A tryptophan stands near the N terminus of our target, a MoaD/ThiS family protein from Thorarchaeota archaeon, and it opens a short helical stretch lined with nonpolar side chains. The binder was a nanobody of 125 residues. Every structure and binding outcome here came from computation, with nothing measured at the bench.

The target sequence: MSWVSCLTQDLRTIRATLVEVTSTKTVADLLHELNLSTDHVVLVDGQRLELDALVNENDRVVVLPLITGG

The starting nanobody: QVQLQESGGGLVQAGGSLRLSCAASGHTNNIYAMGWFRQAPGKEREFVGAINFVFDTISYADSVKDRFTISRDNAKNTVYLEMNNLKPEDTAVYYCAADRWTIIDGYLVIDKEYWGQGTQVTVSS

Predicted starting complex, target first:
């Protein structure tokens, strides 16, 4: 049994979306283009980026909702 | 494969402090979380604390939350456990652990779990 349950509620309810980036932009701008709020986590090559960080063409980008439980 | 290397253990008097390090190497992409467990002689291994790299959260066991601090160095895939006000009850082998994630059918899933070899912490009275 994974110990991950000590850190988060339930990964099975969290949809993760692979995103293609066509030009360099900030994480915030990417989310805006996707019609998503800043209540999302953006991962590039497996690493979380802040809203003001840049994503580039050909980056492997994953977007998932931020867990805001209760 | 991911390799985890703990360091910083040793002998310290009660009330003292130690800082443990855990460096991750190898295929360290997609680390979901890294954390610390400990096992005292004759006892089961118990959770100490961990940091979630995806949601940027930190959790601690109740027995240590006012005395231990977890932090990370993003550039090095290294996690630290700063232990203050140490007590003889904190004596144990401390293990670093890491989980990796992948995407299956649009959901984030933990696919691999890794453990270090452990580092001894001994707190004398």
């Amino acid at each position: 049994m994974s110990w991950v349950s000590c850190l988060t509620q339930d990964l099975r309810t969290i949809r993760a979306t692979l995103v293609e980036v066509t030009s360099t932009k900030t994480v915030a701008d990417l989310l805006h283009e996707l019609n998503l709020s800043t209540d999302h986590v953006v991962l590039v090559d497996g690493q979380r980026l802040e809203l003001d960080a840049l994503v580039n063409e050909n980056d492997r980008v994953v977007v998932l909702p931020l867990i805001t439980g209760g | 494969q991911v390799q985890l290397q703990e360091s910083g253990g040793g002998l310290v008097q009660a009330g003292g402090s130690l800082r443990l390090s855990c460096a991750a190497s190898g295929h360290t992409n997609n680390i979901y979380a890294m954390g610390w467990f400990r096992q005292a002689p004759g006892k089961e291994r118990e959770f100490v604390g961990a940091i979630n790299f995806v949601f940027d959260t930190i959790s601690y066991a109740d027995s240590v939350k006012d005395r231990f601090t977890i932090s990370r160095d993003n550039a090095k895939n290294t996690v630290y456990l700063e232990m203050n006000n140490l007590k003889p009850e904190d004596t144990a082998v401390y293990y670093c652990a890491a989980d990796r994630w992948t995407i299956i059918d649009g959901y984030l899933v933990i696919d691999k779990e890794y453990w270090g070899q452990g580092t001894q912490v001994t707190v004398s009275s």

Numbering runs sequentially along each chain, with no antibody scheme. At the start, the binder surrounded that tryptophan, W3, with A33, F37, A97, D99 and E113. Its CDR2 met the target's strands and R48, while CDR3 reached the loop from I14 to A16. Mutations are always in the binder, and each variant was compared with its parent, the best design up to then.

We begin with A50T/F55V/D105Q. A50 had touched the target's L7, F55 had rested among I14, V41, L64 and I67, and D105 had a backbone hydrogen bond to R15. With these mutations, the predicted hold on the target loosened sharply. No reliable pose emerged, and the blame could not be divided among them.

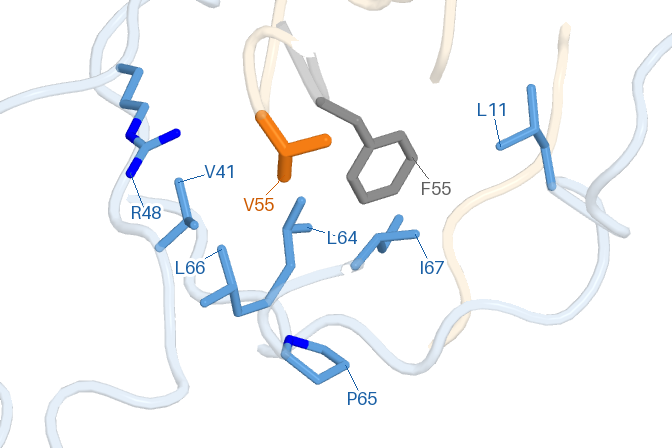
F55V near the target's V41, L64 and I67, with the old side chain gray, the new one orange and target residues blue. These views use one predicted model apiece and draw its polar contacts as dashes; the text goes by what most predictions agree on, which may be fewer bonds.

In G35E/F53L/D56K, the glycine had grazed the target's W3, the phenylalanine had grazed R48, and the aspartate had lain against R48, near the like-charged E50. Where these changes were made, computed affinity was roughly preserved, and the parent stayed. K56 formed a salt bridge with E50 but sat close to the positive R48, perhaps trading one repulsion for another. E35 found no steady partner, and A97 and D99 lost W3.

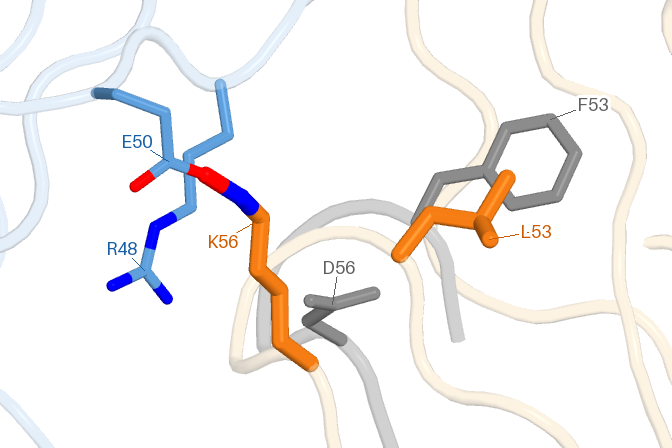
D56K and F53L with the target's R48 and E50.

Next came N30F in CDR1, where the asparagine had only brushed the target's D45 and G46. The N30F variant was predicted to bind better and became the parent. F30 settled against both residues, probably because a flat ring can cover the backbone that a glycine leaves exposed.

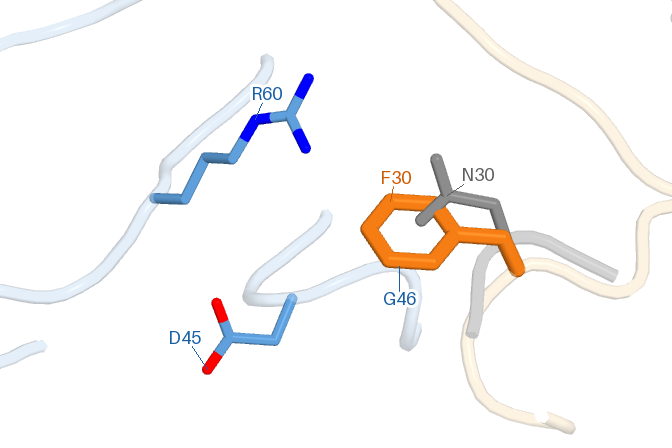
N30F with the target's D45, G46 and R60.

Then came D56N/D99Y/I103L. In this parent, D56 made a salt bridge with the target's R48 while still near E50, D99 lay against W3 and V4, and I103 touched V62. Predicted affinity improved, and all three were carried forward. N56 stayed against R48 without a charge, Y99 covered W3 and V4, and L103 met L18. Replacing an acid with a ring plausibly suited the nonpolar helix, though this variant could not apportion the credit.

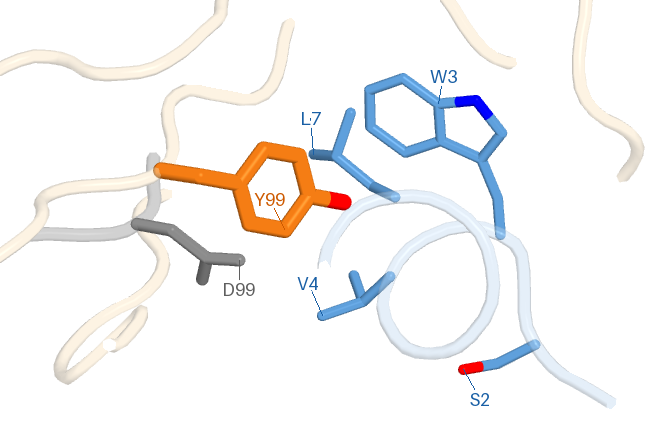
D99Y with the target's S2, W3, V4 and L7.

F55M replaced a ring that now touched the target's L11, V41, L64, L66 and I67. Introduced into the binder, it left modelled affinity about the same and was not kept. M55 retained only L66 and I67, so the contacts alone did not explain the tolerance. A long, nonpolar side chain may have been enough.

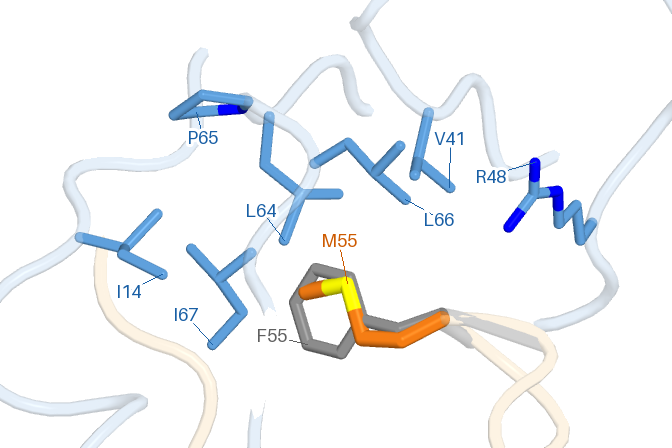
F55M with the target's V41, L64, L66 and I67.

F55H put an imidazole in that same hydrophobic patch. With histidine there, the predicted hold loosened. H55 kept L66 and I67 and made hydrogen bonds to the target's D10 and the backbone of I67, but it left L11, V41 and L64. The polar bonds apparently did not repay the lost nonpolar contact.

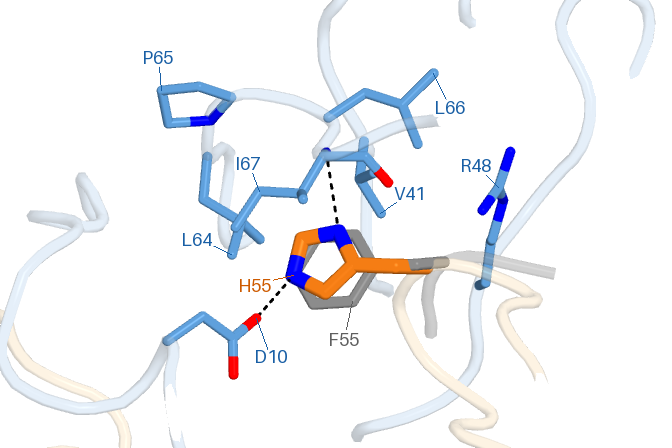
F55H with the target's D10, L66 and I67.

N52F changed a CDR2 residue that scarcely reached the target's L7. Where this mutation was made, computed affinity slipped. F52 did lie against L7, so the added contact did not account for the result. The asparagine may have mattered for the loop's shape.

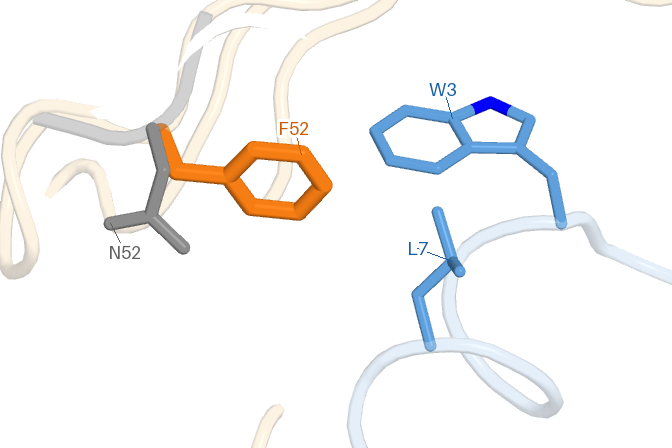
N52F with the target's W3 and L7.

In Y32L, the original tyrosine had rested on the target's helical L7 and L11. The Y32L variant was predicted to bind better and took over as parent. L32 kept both partners, while the binder's F55 gained I14 and its I110 gained L7, although a few contacts elsewhere disappeared. The smaller aliphatic side chain probably let its neighbors fit more closely.

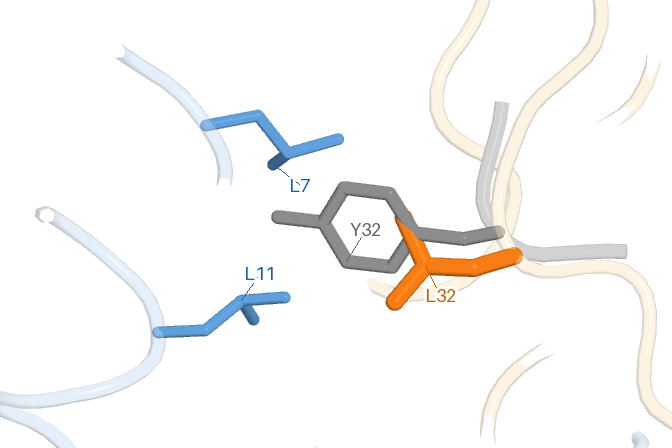
Y32L with the target's L7 and L11.

F55Y added a hydroxyl to a ring now set among the target's I14, V41, L64, L66 and I67. Predicted affinity worsened. Y55 made a hydrogen bond to the backbone of P65 but lost L64, and the binder's L32 lost L11. As with histidine, a polar group seemed to sit poorly here even when it found a partner.

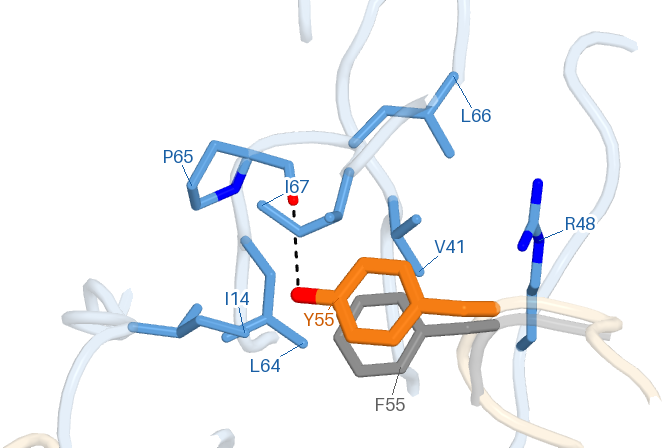
F55Y with the target's V41, L64, P65 and I67.

Y99L replaced the ring that covered the target's W3 and V4. Introduced into the parent, it severely compromised modelled affinity. L99 kept W3 but lost V4, and contacts gained elsewhere did not compensate. Being nonpolar was apparently insufficient, and the position seemed to need the breadth of an aromatic ring.

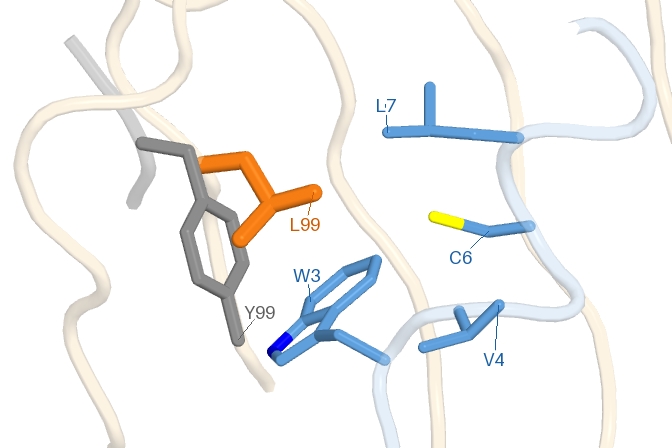
Y99L with the target's W3, V4, C6 and L7.

T28V altered a CDR1 residue in only glancing contact with the target's Q47. With T28V, the predicted hold was essentially unchanged, and the parent remained. V28 had no steady partner, as might be expected at the rim of the site.

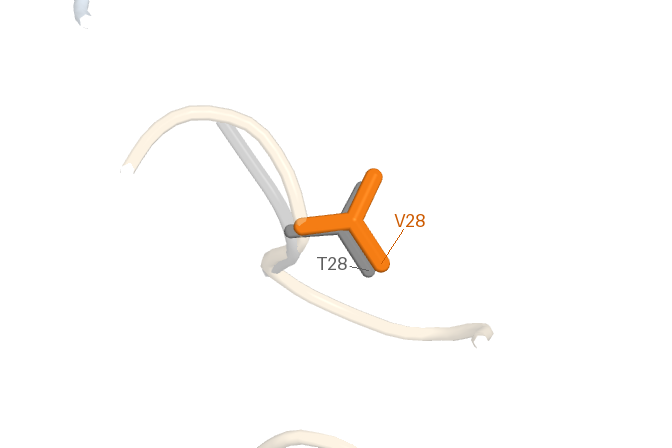
T28V, with no target residue close enough to be drawn.

Next was V54W. The valine had leaned on the target's L43 and made a backbone hydrogen bond to R48. Where tryptophan replaced it, computed affinity fell steeply. No dependable pose was found, possibly because the indole was too bulky for a spot where the backbones came so close.

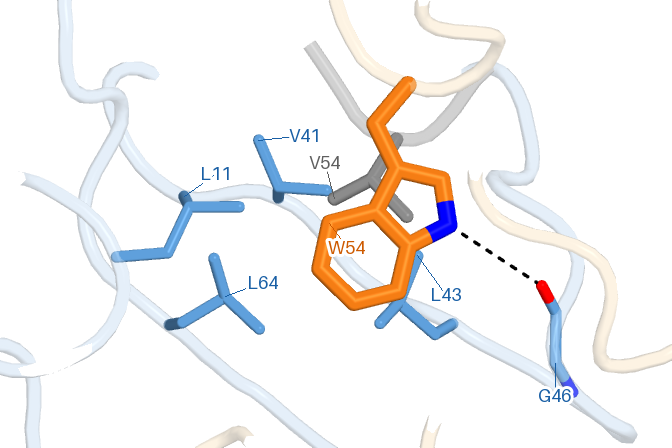
V54W with the target's V41, L43, G46 and L64.

V54L/F55W/Y107N changed that valine, the phenylalanine in the hydrophobic patch, and a tyrosine that had lain along the target's R12, I14 and R15. This variant was predicted to bind far worse. L54 preserved the valine's contacts, while W55 lost V41, gained L11 and bonded to the backbone of P65. N107 made only a hydrogen bond to the backbone of I14. Losing the tyrosine's broad surface may have hurt, but no mutation was isolated.

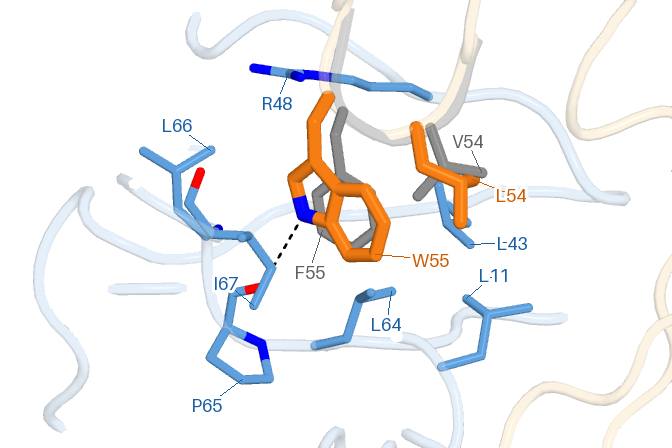
F55W and V54L with the target's L11, L43, R48, L64 and P65.

I110S changed a CDR3 residue that sat against the target's L7 and L11. Predicted affinity worsened greatly, and the complex had no trustworthy pose. A small, polar serine presumably could not cover those leucines as isoleucine had.

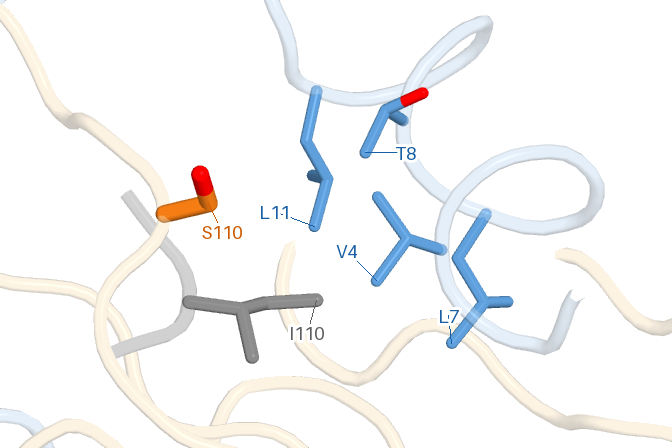
I110S with the target's V4, L7, T8 and L11.

F55V then appeared on its own, replacing the ring among the target's I14, V41, L64, L66 and I67. Introduced alone, it badly compromised modelled affinity. V55 touched only L11 and L66, and the binder's I110 lost L11. Valine was probably too short to span a patch where methionine had sufficed. This mutation could by itself have explained the very first variant's result.

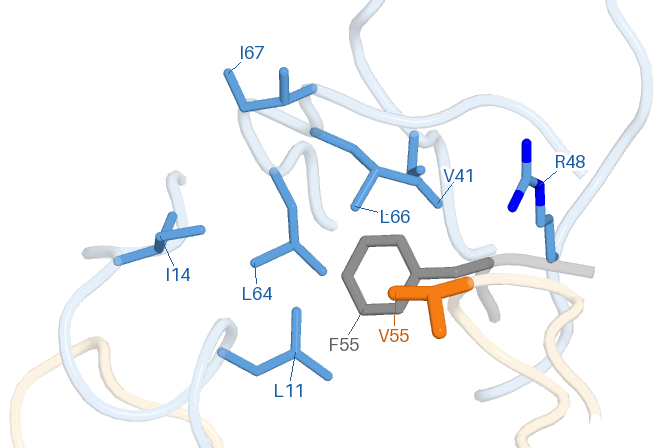
F55V with the target's L11, I14, V41, L64 and L66.

In L32D/F53V/F55Y, the leucine had touched the target's L7 and L11, F53 had skimmed R48, and F55 had filled its usual patch. With these mutations, the predicted hold loosened drastically, leaving no reliable pose. F55Y had already been unfavorable alone, and a charge against the helical leucines likely added to the cost.

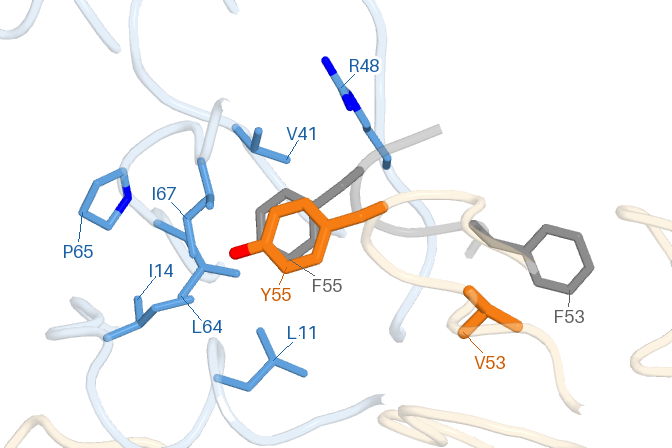
F55Y and F53V with the target's V41, R48, L64 and P65.

F55D/Y107D/L108I changed the same phenylalanine, the tyrosine along the target's R12, I14 and R15, and a leucine touching L64. Where these were combined, computed affinity dropped heavily, and no pose could be trusted. Burying an acid at position 55 was a plausible cause, though the other mutations could have contributed.

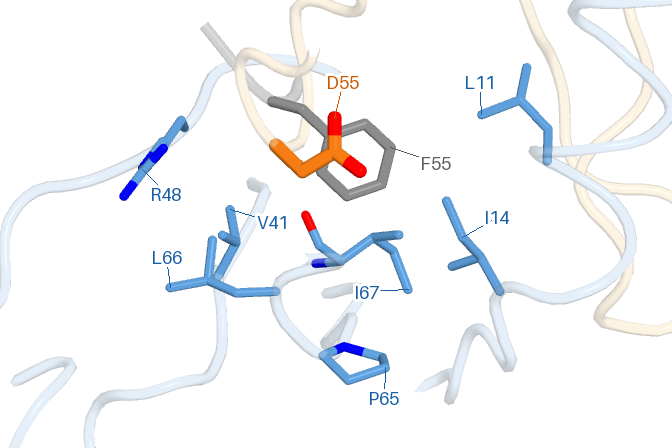
F55D with the target's L11, I14, V41, L66 and I67.

V54K returned to the valine beside the target's L43 and R48. The V54K variant was predicted to bind far worse and gave no convincing pose. Lysine, like tryptophan, may have been too large, and it would also have brought a positive charge near R48.

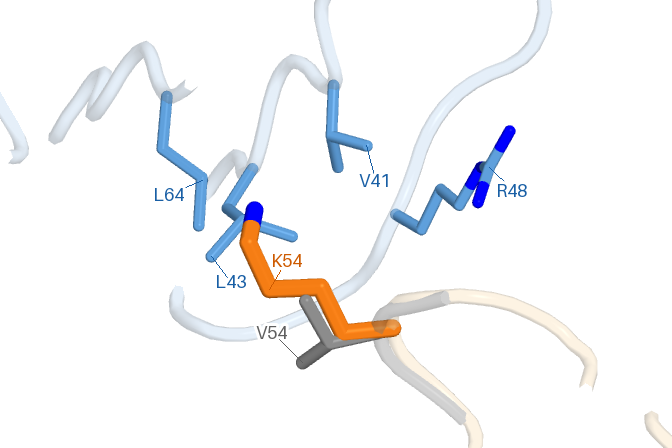
V54K, laid onto the earlier design's pose, with the target's V41, L43, R48 and L64.

N52G removed the side chain that had lightly touched the target's L7. Predicted affinity worsened markedly. G52 made no steady contact, and in the binder, L32 and I110 lost L11 while F55 lost L66. Since both a ring and a glycine fared worse, the asparagine probably helped shape CDR2.

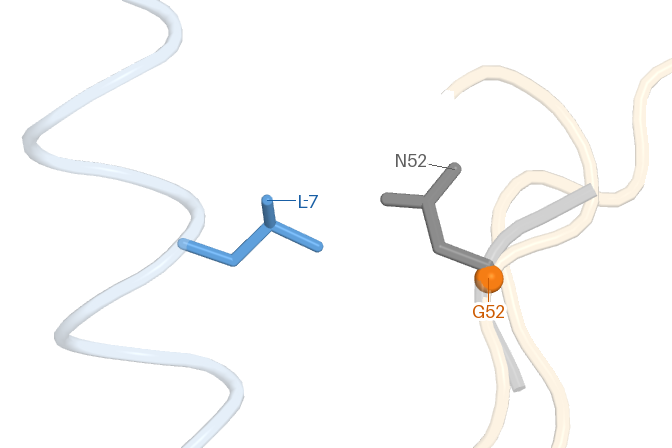
N52G with the target's L7.

The best design overall was therefore the parent established by Y32L, carrying N30F/Y32L/D56N/D99Y/I103L. It was predicted to bind far better than the starting nanobody, with a confidently modelled interface.

Its sequence: QVQLQESGGGLVQAGGSLRLSCAASGHTNFILAMGWFRQAPGKEREFVGAINFVFNTISYADSVKDRFTISRDNAKNTVYLEMNNLKPEDTAVYYCAAYRWTLIDGYLVIDKEYWGQGTQVTVSS

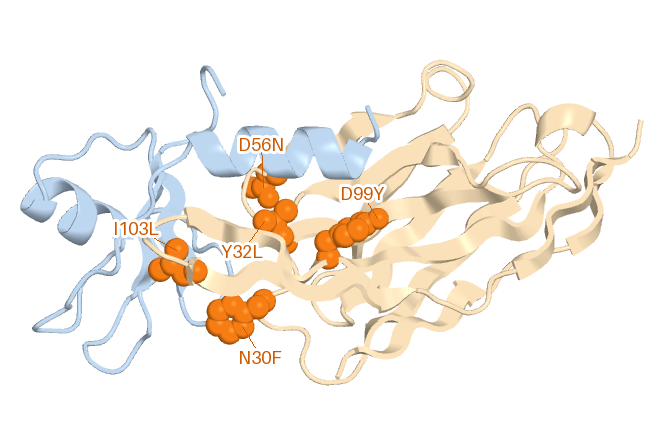
The whole final complex, with the target pale blue, the binder pale orange and the side chains that differ from the start as orange spheres.

So what did this target want? The predictions favored nonpolar side chains of the right size. On the target's helix, that meant an aromatic at binder position 99 over W3 and V4, and aliphatic residues at 32 and 110 against L7 and L11. The patch around V41, L64, L66 and I67 favored phenylalanine at 55, with methionine about as good, and the D45 and G46 loop favored a ring at 30. A compact valine at 54 and an asparagine at 52 were best left in place. N56, L103 and Y107 belonged to the best design, but their individual worth was never isolated.

The predictions argued against short or polar residues at 55 and 110, bulk or charge at 54, and loss of the ring at 99. New hydrogen bonds at 55 never made up for the nonpolar fit they displaced.